Designing a minibinder against a bacterial universal stress protein

The target is a bacterial universal stress protein, or possibly one domain of it.

Target sequence: MTYQHLLVPTDGSDLSGKAVDQAVALARQLGARLRILHVQSNFPVSLVGVGELVDTSAIEALMEAARTQTEQILAAARQVAEAGGVPVEVVKRLSSQPAEAIVEEARSQGCDLIVMASHGRRGLEGLLLGSETQRVLTQSPCPVLVVR

Starting binder, 90 residues: MDVSVYLRVDAAGGRRYRIVARTEPDSSIVVLALFEDGEPVAMLYLPAERARRLAEDLKAALALFAALVRAREERRRRRRRRRRRRRRDR

Co-folded model of the target and the binder:
């Protein structure tokens, strides 16, 4: 039986939250386990060639805020999955390239389906895909389910 | 090339489901779209390296869409139960 280990990326937005909600319900129907991934952005940290134009304490504060936001995003997603009664792992990865991080997580952890969301529809026959979703589609080692 | 398969789930919900299969030119990607009452609600993209196992991939994809239909109906049922409980508890 396929589709036993679902990967759902989330960035804390309402759109990705819809993907999490649907992935939880889907995993329950499949008897599958769920992996929820947040890709936290890298902040560029370099003083070479910039001198005193960049305040390192400001960079550190931004990194701490991002980490706190990530923890809040993941805690909310875990609550949704646990309320849905689905075995779940919630993880973060640090990357400036979210699509590549999503694809690598699916490969390295053996996920057999990636679930992503779309706001709308494309004309008569499809859904509008964001640029991140499109990048995942070109690289994915497994099927990608885009839900509305 | 497009191939359509019609799937009707006529239980208590009465909704009409349609699955459309197509191939992307020059990429060998197979795309399956699920329509609910004429609206696209999901698209499944199958990577090109799975082309030789297409029949098994299609069987698995149809099972996935059946599970997705059940999940969507369950979410609607849970939302209705929460509204009824709120009315009763007032």
């Amino acid at each position: 039986m396929t589709y036993q280990h679902l990967l759902v990326p989330t960035d804390g937005s309402d759109l990705s939250g819809k993907a999490v909600d649907q992935a939880v319900a889907l995993a329950r129907q499949l008897g599958a386990r769920l992996r929820i991934l947040h890709v936290q952005s890298n902040f560029p940290v370099s003083l070479v060639g910039v001198g005193e134009l960049v305040d390192t304490s400001a960079i550190e504060a931004l990194m701490e805020a991002a980490r706190t936001q990530t923890e809040q995003i993941l805690a909310a997603a875990r609550q949704v999955a646990e309320a849905g009664g689905v075995p779940v792992e919630v993880v973060k990865r640090l990357s400036s390239q979210p699509a590549e991080a999503i694809v690598e997580e699916a490969r390295s952890q053996g996920c057999d389906l990636i679930v992503m969301a779309s706001h709308g529809r494309r004309g008569l026959e499809g859904l509008l895909l964001g640029s991140e979703t499109q990048r995942v589609l070109t690289q994915s080692p497994c099927p990608v389910l885009v839900v509305r | 090339m497009d191939v359509s398969v019609y799937l009707r789930v006529d239980a208590a919900g009465g909704r009409r489901y349609r699955i459309v299969a197509r191939t992307e030119p020059d990429s060998s990607i197979v795309v399956l779209a699920l329509f609910e009452d004429g609206e696209p609600v999901a698209m499944l993209y199958l990577p090109a390296e799975r082309a030789r196992r297409l029949a098994e991939d299609l069987k698995a994809a149809l099972a996935l869409f059946a599970a997705l239909v059940r999940a969507r109906e369950e979410r609607r049922r849970r939302r209705r139960r929460r509204r009824r409980r709120r009315r009763r508890d007032r």

The site includes the target strand Val144 to Val147, nearby loops, and a helix face spanning Gln22 to Leu30. The binder pairs its fourth strand with that target strand and lays its own helix against the target helix. All structures and effects on binding here are computed predictions, not laboratory measurements. Each mutant is made from the template, the best design so far.

Mutant 1. The swaps are V41K, L44Y, R50I and R78E. Binder Val41 pairs backbones with target Arg148, Leu44 touches target Pro143 and Leu145, Arg50 touches Pro143, and Arg78 sits near target Arg28. In silico, the mutant greatly underperforms the template. No reliable pose emerges; tyrosine may crowd the strand interface, but no swap is isolated.

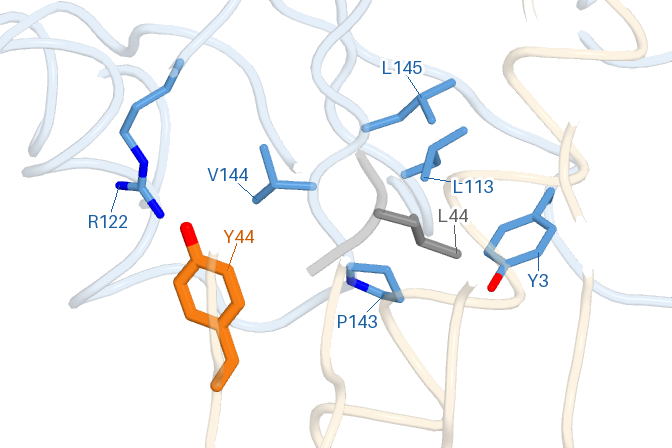
L44Y overlaid on the earlier pose near target Pro143 and Leu145, with the old side chain gray, the new orange and target residues blue. Dashes in these pictures mark polar contacts in a single prediction; the text goes by what most predictions agree on, which may be fewer bonds.

Mutant 2. V41F alters the same strand position, alongside E49D, A67V and E74R. Binder Glu49 grazes target Ser140, Ala67 touches target Leu30, and Glu74 bonds with target Arg28 and Gln29. This combination underperforms in silico. Its placement is uncertain, possibly because Arg74 turns a salt bridge into repulsion.

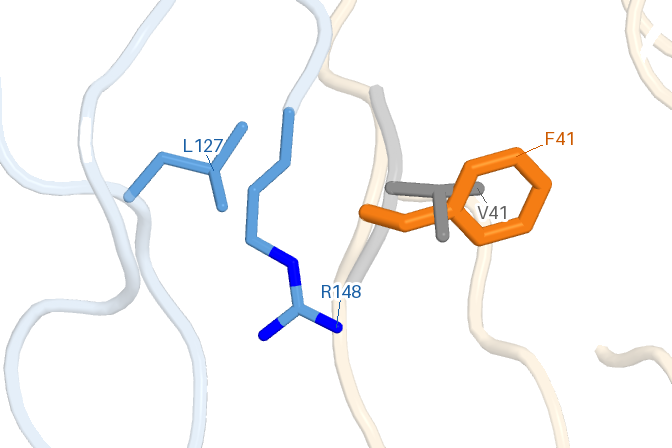
V41F beside target Leu127 and Arg148.

Mutant 3. L44G and L64F replace the binder's strand leucine and a helix leucine nestled among target Tyr3, Leu26, Leu30 and Leu113. The pair underperforms heavily in silico. No convincing complex forms, perhaps because both hydrophobic patches are disturbed at once.

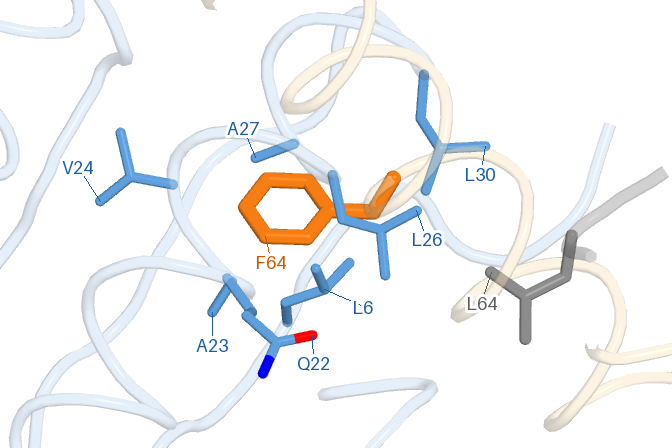
L64F overlaid on the earlier pose near target Leu26 and Leu30.

Mutant 4. R18H, R22N, F35K and A42Y change the binder's strands. Arg18 has no steady contact, Arg22 and Phe35 meet target Glu125, and Ala42 skims target Leu127 and Leu145 to Val147. The mutant underperforms in silico, without a dependable pose. Losing Arg22's salt bridge or crowding position 42 could contribute.

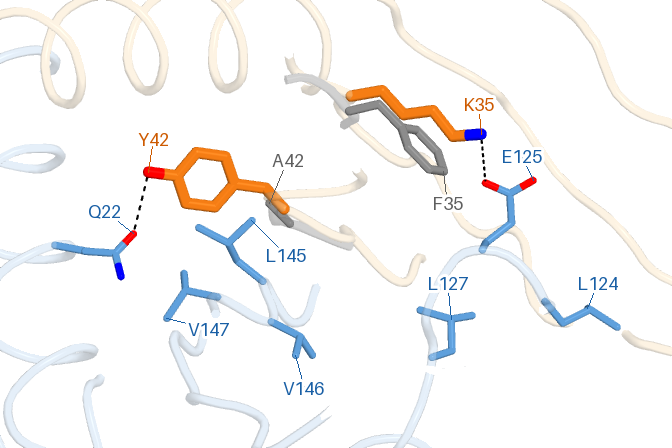
A42Y and F35K near target Glu125, Leu127 and Val147.

Mutant 5. Next come E39K, V41I, E74I and R75Q. Binder Glu39 forms salt bridges with target Arg121 and Arg148, Val41 pairs with Arg148, Glu74 engages target Arg28, and Arg75 touches target Gln22 and Ala25. In silico it underperforms. The pose is unresolved, plausibly because acidic partners for the target's arginines are gone.

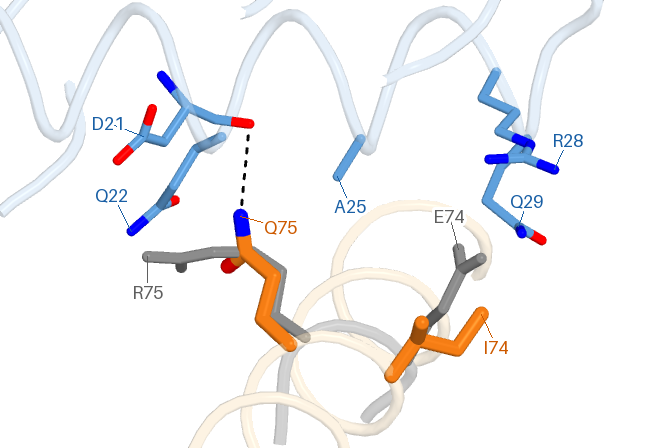
R75Q and E74I near target Gln22, Ala25, Arg28 and Gln29.

Mutant 6. P47L and E49M alter a binder loop, where Pro47 rests on target Cys142 and Pro143, while L64N replaces the helix leucine. The result underperforms by a wide margin in silico. It has no trustworthy placement; polar asparagine probably suits the hydrophobic patch poorly, though losing proline's rigidity may also matter.

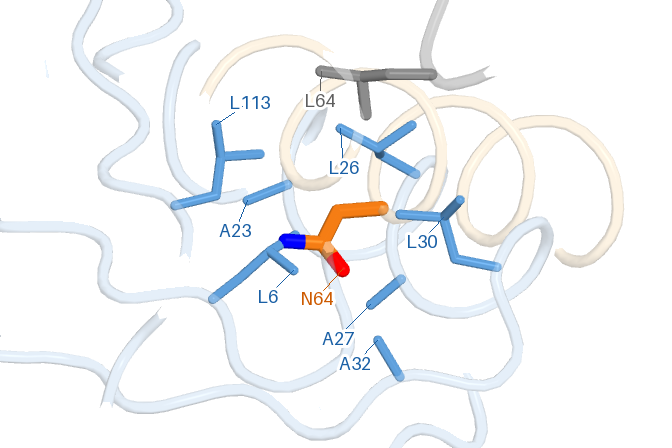
L64N overlaid on the earlier pose near target Leu26, Leu30 and Leu113.

Mutant 7. R50N, L64A and E74D shorten binder side chains that reach target Pro143, the Leu26 patch and Arg28, respectively. This mutant greatly underperforms in silico, leaving the starting design as template. Its contacts cannot be assigned, but alanine may leave the patch underfilled.

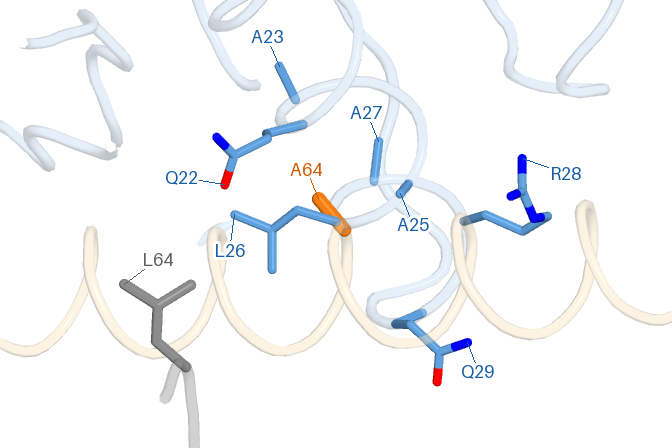
L64A overlaid on the earlier pose near target Ala23, Leu26 and Ala27.

Mutant 8. Y45F accompanies A61G. Binder Tyr45 lies against target Leu137 and Val146 and pairs backbones with Val144; Ala61, in the binder helix, has no steady contact. The mutant outperforms in silico and becomes the template. Phe45 keeps those contacts and adds target Leu129, Gly61 grazes target Tyr3, and binder Pro40 gains a backbone hydrogen bond to target Arg148. Dropping the hydroxyl may suit these nonpolar surroundings, although either swap could help.

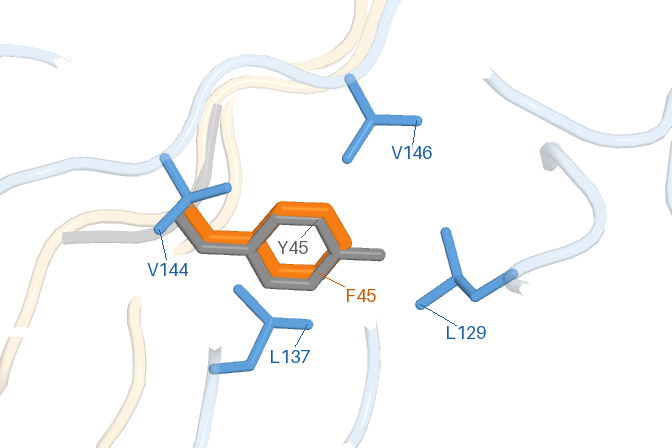
Y45F among target Leu129, Leu137, Val144 and Val146.

Mutant 9. The swaps are I29S, F35L, L64F and R70E. Binder Ile29 has no steady contact, Phe35 touches target Glu125, Leu64 fills its hydrophobic patch, and Arg70 hydrogen-bonds to target Gln29. In silico, the set underperforms. Phe64 retains the patch and adds target Leu145, but Leu35 loses Glu125 and Glu70 only brushes Gln29. The recent gains at binder positions 40 and 45 also vanish, and these losses may outweigh the added packing.

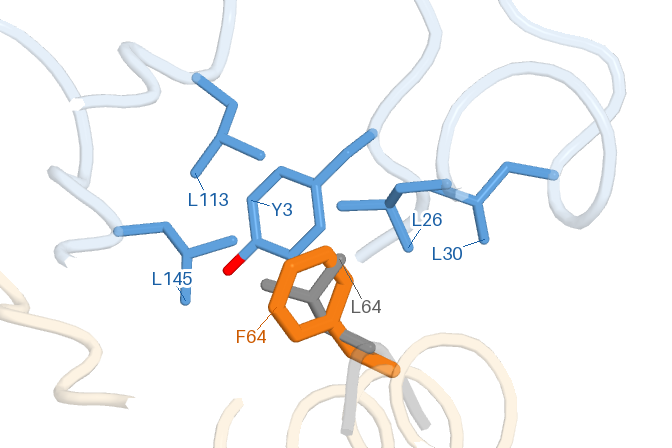
L64F among target Tyr3, Leu26, Leu30, Leu113 and Leu145.

Mutant 10. E49S, A60R and R72Y come together. Binder Glu49 now lacks steady contacts, Ala60 touches target Tyr3, and Arg72 hydrogen-bonds to target Gln22 and the Arg148 backbone. The mutant outperforms in silico, and all three swaps carry forward. Arg60 keeps Tyr3 while adding a salt bridge to target Asp112 and a hydrogen bond to the Met1 backbone; Tyr72 retains only the Gln22 bond. Arginine's reach and charge are a plausible source of the gain.

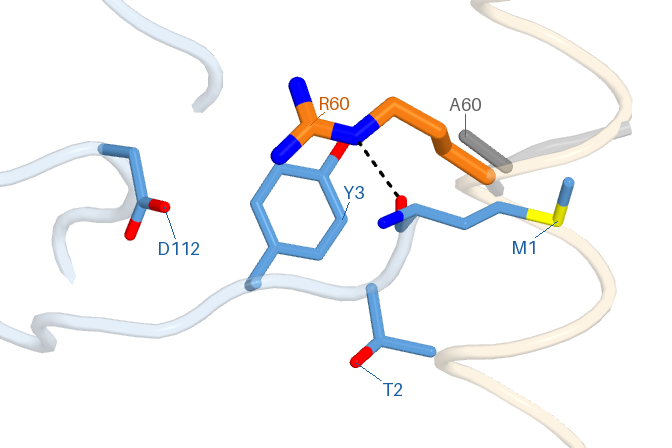
A60R beside target Met1, Thr2, Tyr3 and Asp112.

Mutant 11. R22A and A42E change the binder's salt-bridge partner for target Glu125 and the alanine skimming the target strand. In silico, they underperform severely. No credible pose remains, perhaps reflecting the missing bridge, a charge beside nonpolar residues, or both.

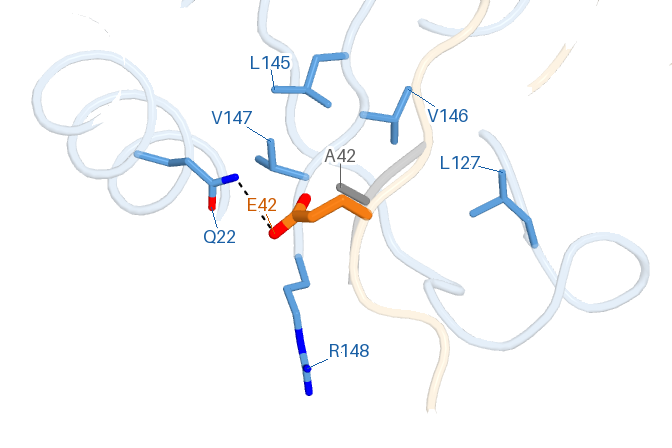
A42E near target Leu127, Leu145, Val146 and Val147.

Mutant 12. A42L revisits that alanine, while E39Y replaces the binder glutamate paired with target Arg121. This mutant also greatly underperforms in silico and cannot be placed reliably. Position 42 may have little room, but the lost charge pairing is an equally possible cause.

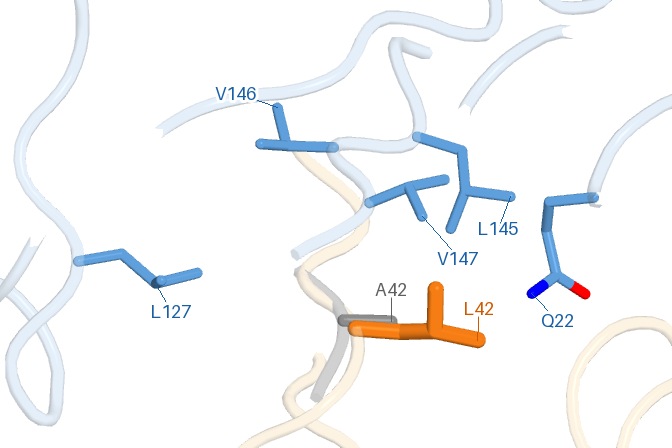
A42L near target Gln22, Leu127, Leu145 and Val147.

Mutant 13. F45G and L46M alter binder strand neighbours: Phe45 contacts target Leu129, Leu137 and Val146, and Leu46 contacts target Pro143. The pair underperforms in silico. Met46 keeps Pro143, whereas Gly45 keeps only its backbone bond to target Val144, and binder Glu74 loses its bonds. Strand pairing alone seems unable to replace the ring's packing.

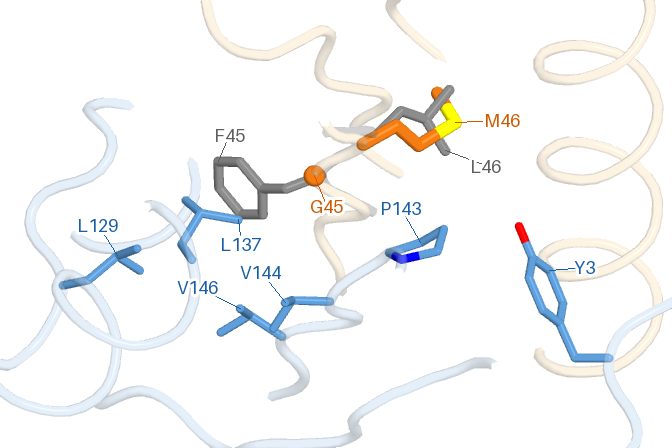
F45G and L46M near target Leu129, Leu137, Pro143 and Val146.

Mutant 14. P40V comes with E56I. Binder Pro40 touches target Arg121 and Glu125 to Leu127 and bonds to Arg148; Glu56 grazes target Met1. The mutant outperforms in silico, making it the template. Val40 rests on Gly126 and Leu127, Ile56 has no steady contact, and binder Ala42 and Tyr72 gain packing against target Val147 and Gln22, respectively. Valine's preference for strands may help seat this edge.

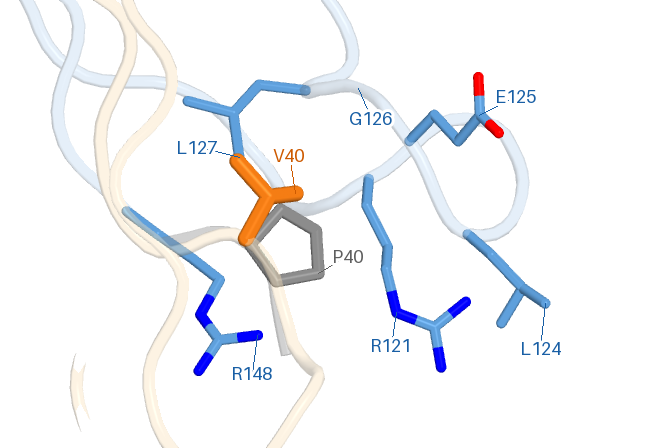
P40V near target Arg121, Gly126, Leu127 and Arg148.

Mutant 15. The swaps are D26E, M43Q, R52P and F65L. Binder Met43 touches target Gly126 and Leu127 and pairs with Val146, Phe65 grazes target Leu145, and Asp26 and Arg52 lack steady contacts. In silico the combination outperforms, so all four are kept. Gln43 preserves methionine's contacts and adds a hydrogen bond to the Leu127 backbone, while Leu65 still grazes Leu145. Satisfying a polar group on that loop may explain the gain.

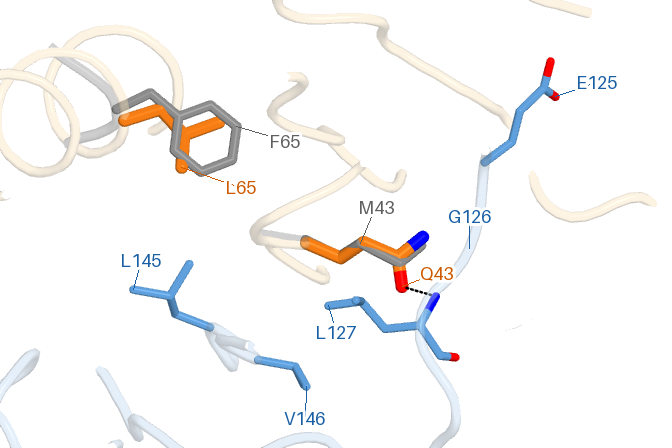
M43Q and F65L near target Gly126, Leu127, Leu145 and Val146.

Mutant 16. Y6L and A21R in the binder's strands join R76Y in its helix; none of the old residues steadily touches the target. The mutant outperforms in silico and takes over as template. The new residues make no steady contact either, so contacts do not explain this result.

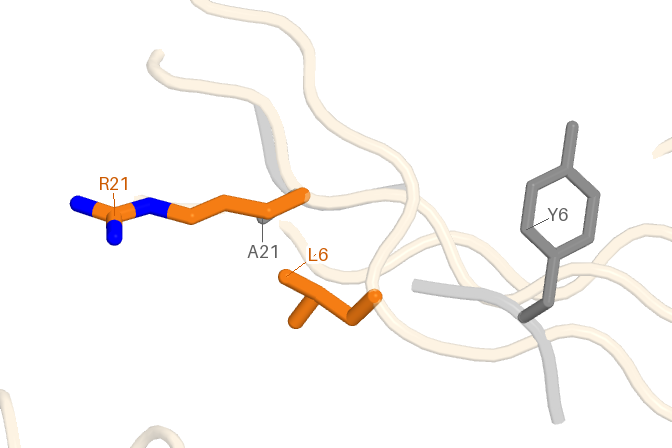
Y6L and A21R, with the old binder overlaid on the new pose and no target residue close enough to draw.

Mutant 17. F35L replaces the binder ring against target Glu125, and K59R changes a helix residue without steady contacts. In silico, the mutant roughly matches the template, which stays. Neither new residue engages the target, suggesting that Phe35's contact is dispensable here.

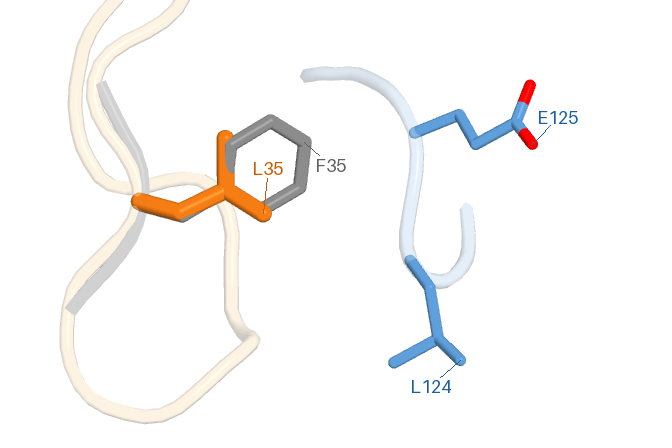
F35L near target Leu124 and Glu125.

The best design is mutant 16, which far outperforms the start in silico and has a confidently predicted interface. It carries Y6L, A21R, D26E, P40V, M43Q, Y45F, E49S, R52P, E56I, A60R, A61G, F65L, R72Y and R76Y.

Final sequence: MDVSVLLRVDAAGGRRYRIVRRTEPESSIVVLALFEDGEVVAQLFLPASRAPRLAIDLKRGLALLAALVRAYEERYRRRRRRRRRRRRDR

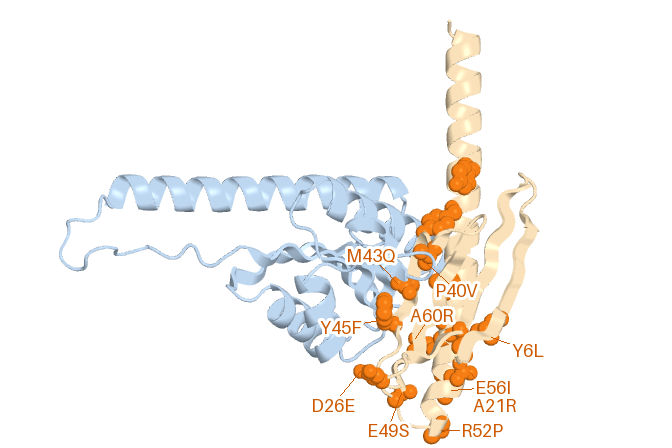
The final complex, with the target pale blue, the binder pale orange and side chains that differ from the start as orange spheres.

The predictions favor a binder strand whose positions 41, 43 and 45 pair with the backbones of target Arg148, Val146 and Val144. Along it, they favor valine at 40, a small residue at 42, a hydrogen-bonding glutamine at 43, leucine at 44 and a nonpolar ring at 45. On the binder helix, they favor leucine at 64 for the hydrophobic patch and arginine at 60 for target Asp112. Complementary charges surround this core: binder Arg22 meets target Glu125, Glu39 meets target Arg121 and Arg148, and Glu74 meets target Arg28.

Because swaps always come in groups, each preference is an inference. With that caution, the predictions argue against enlarging binder position 42, putting glycine at 44 or 45, making 64 small or polar, and removing or reversing those paired charges.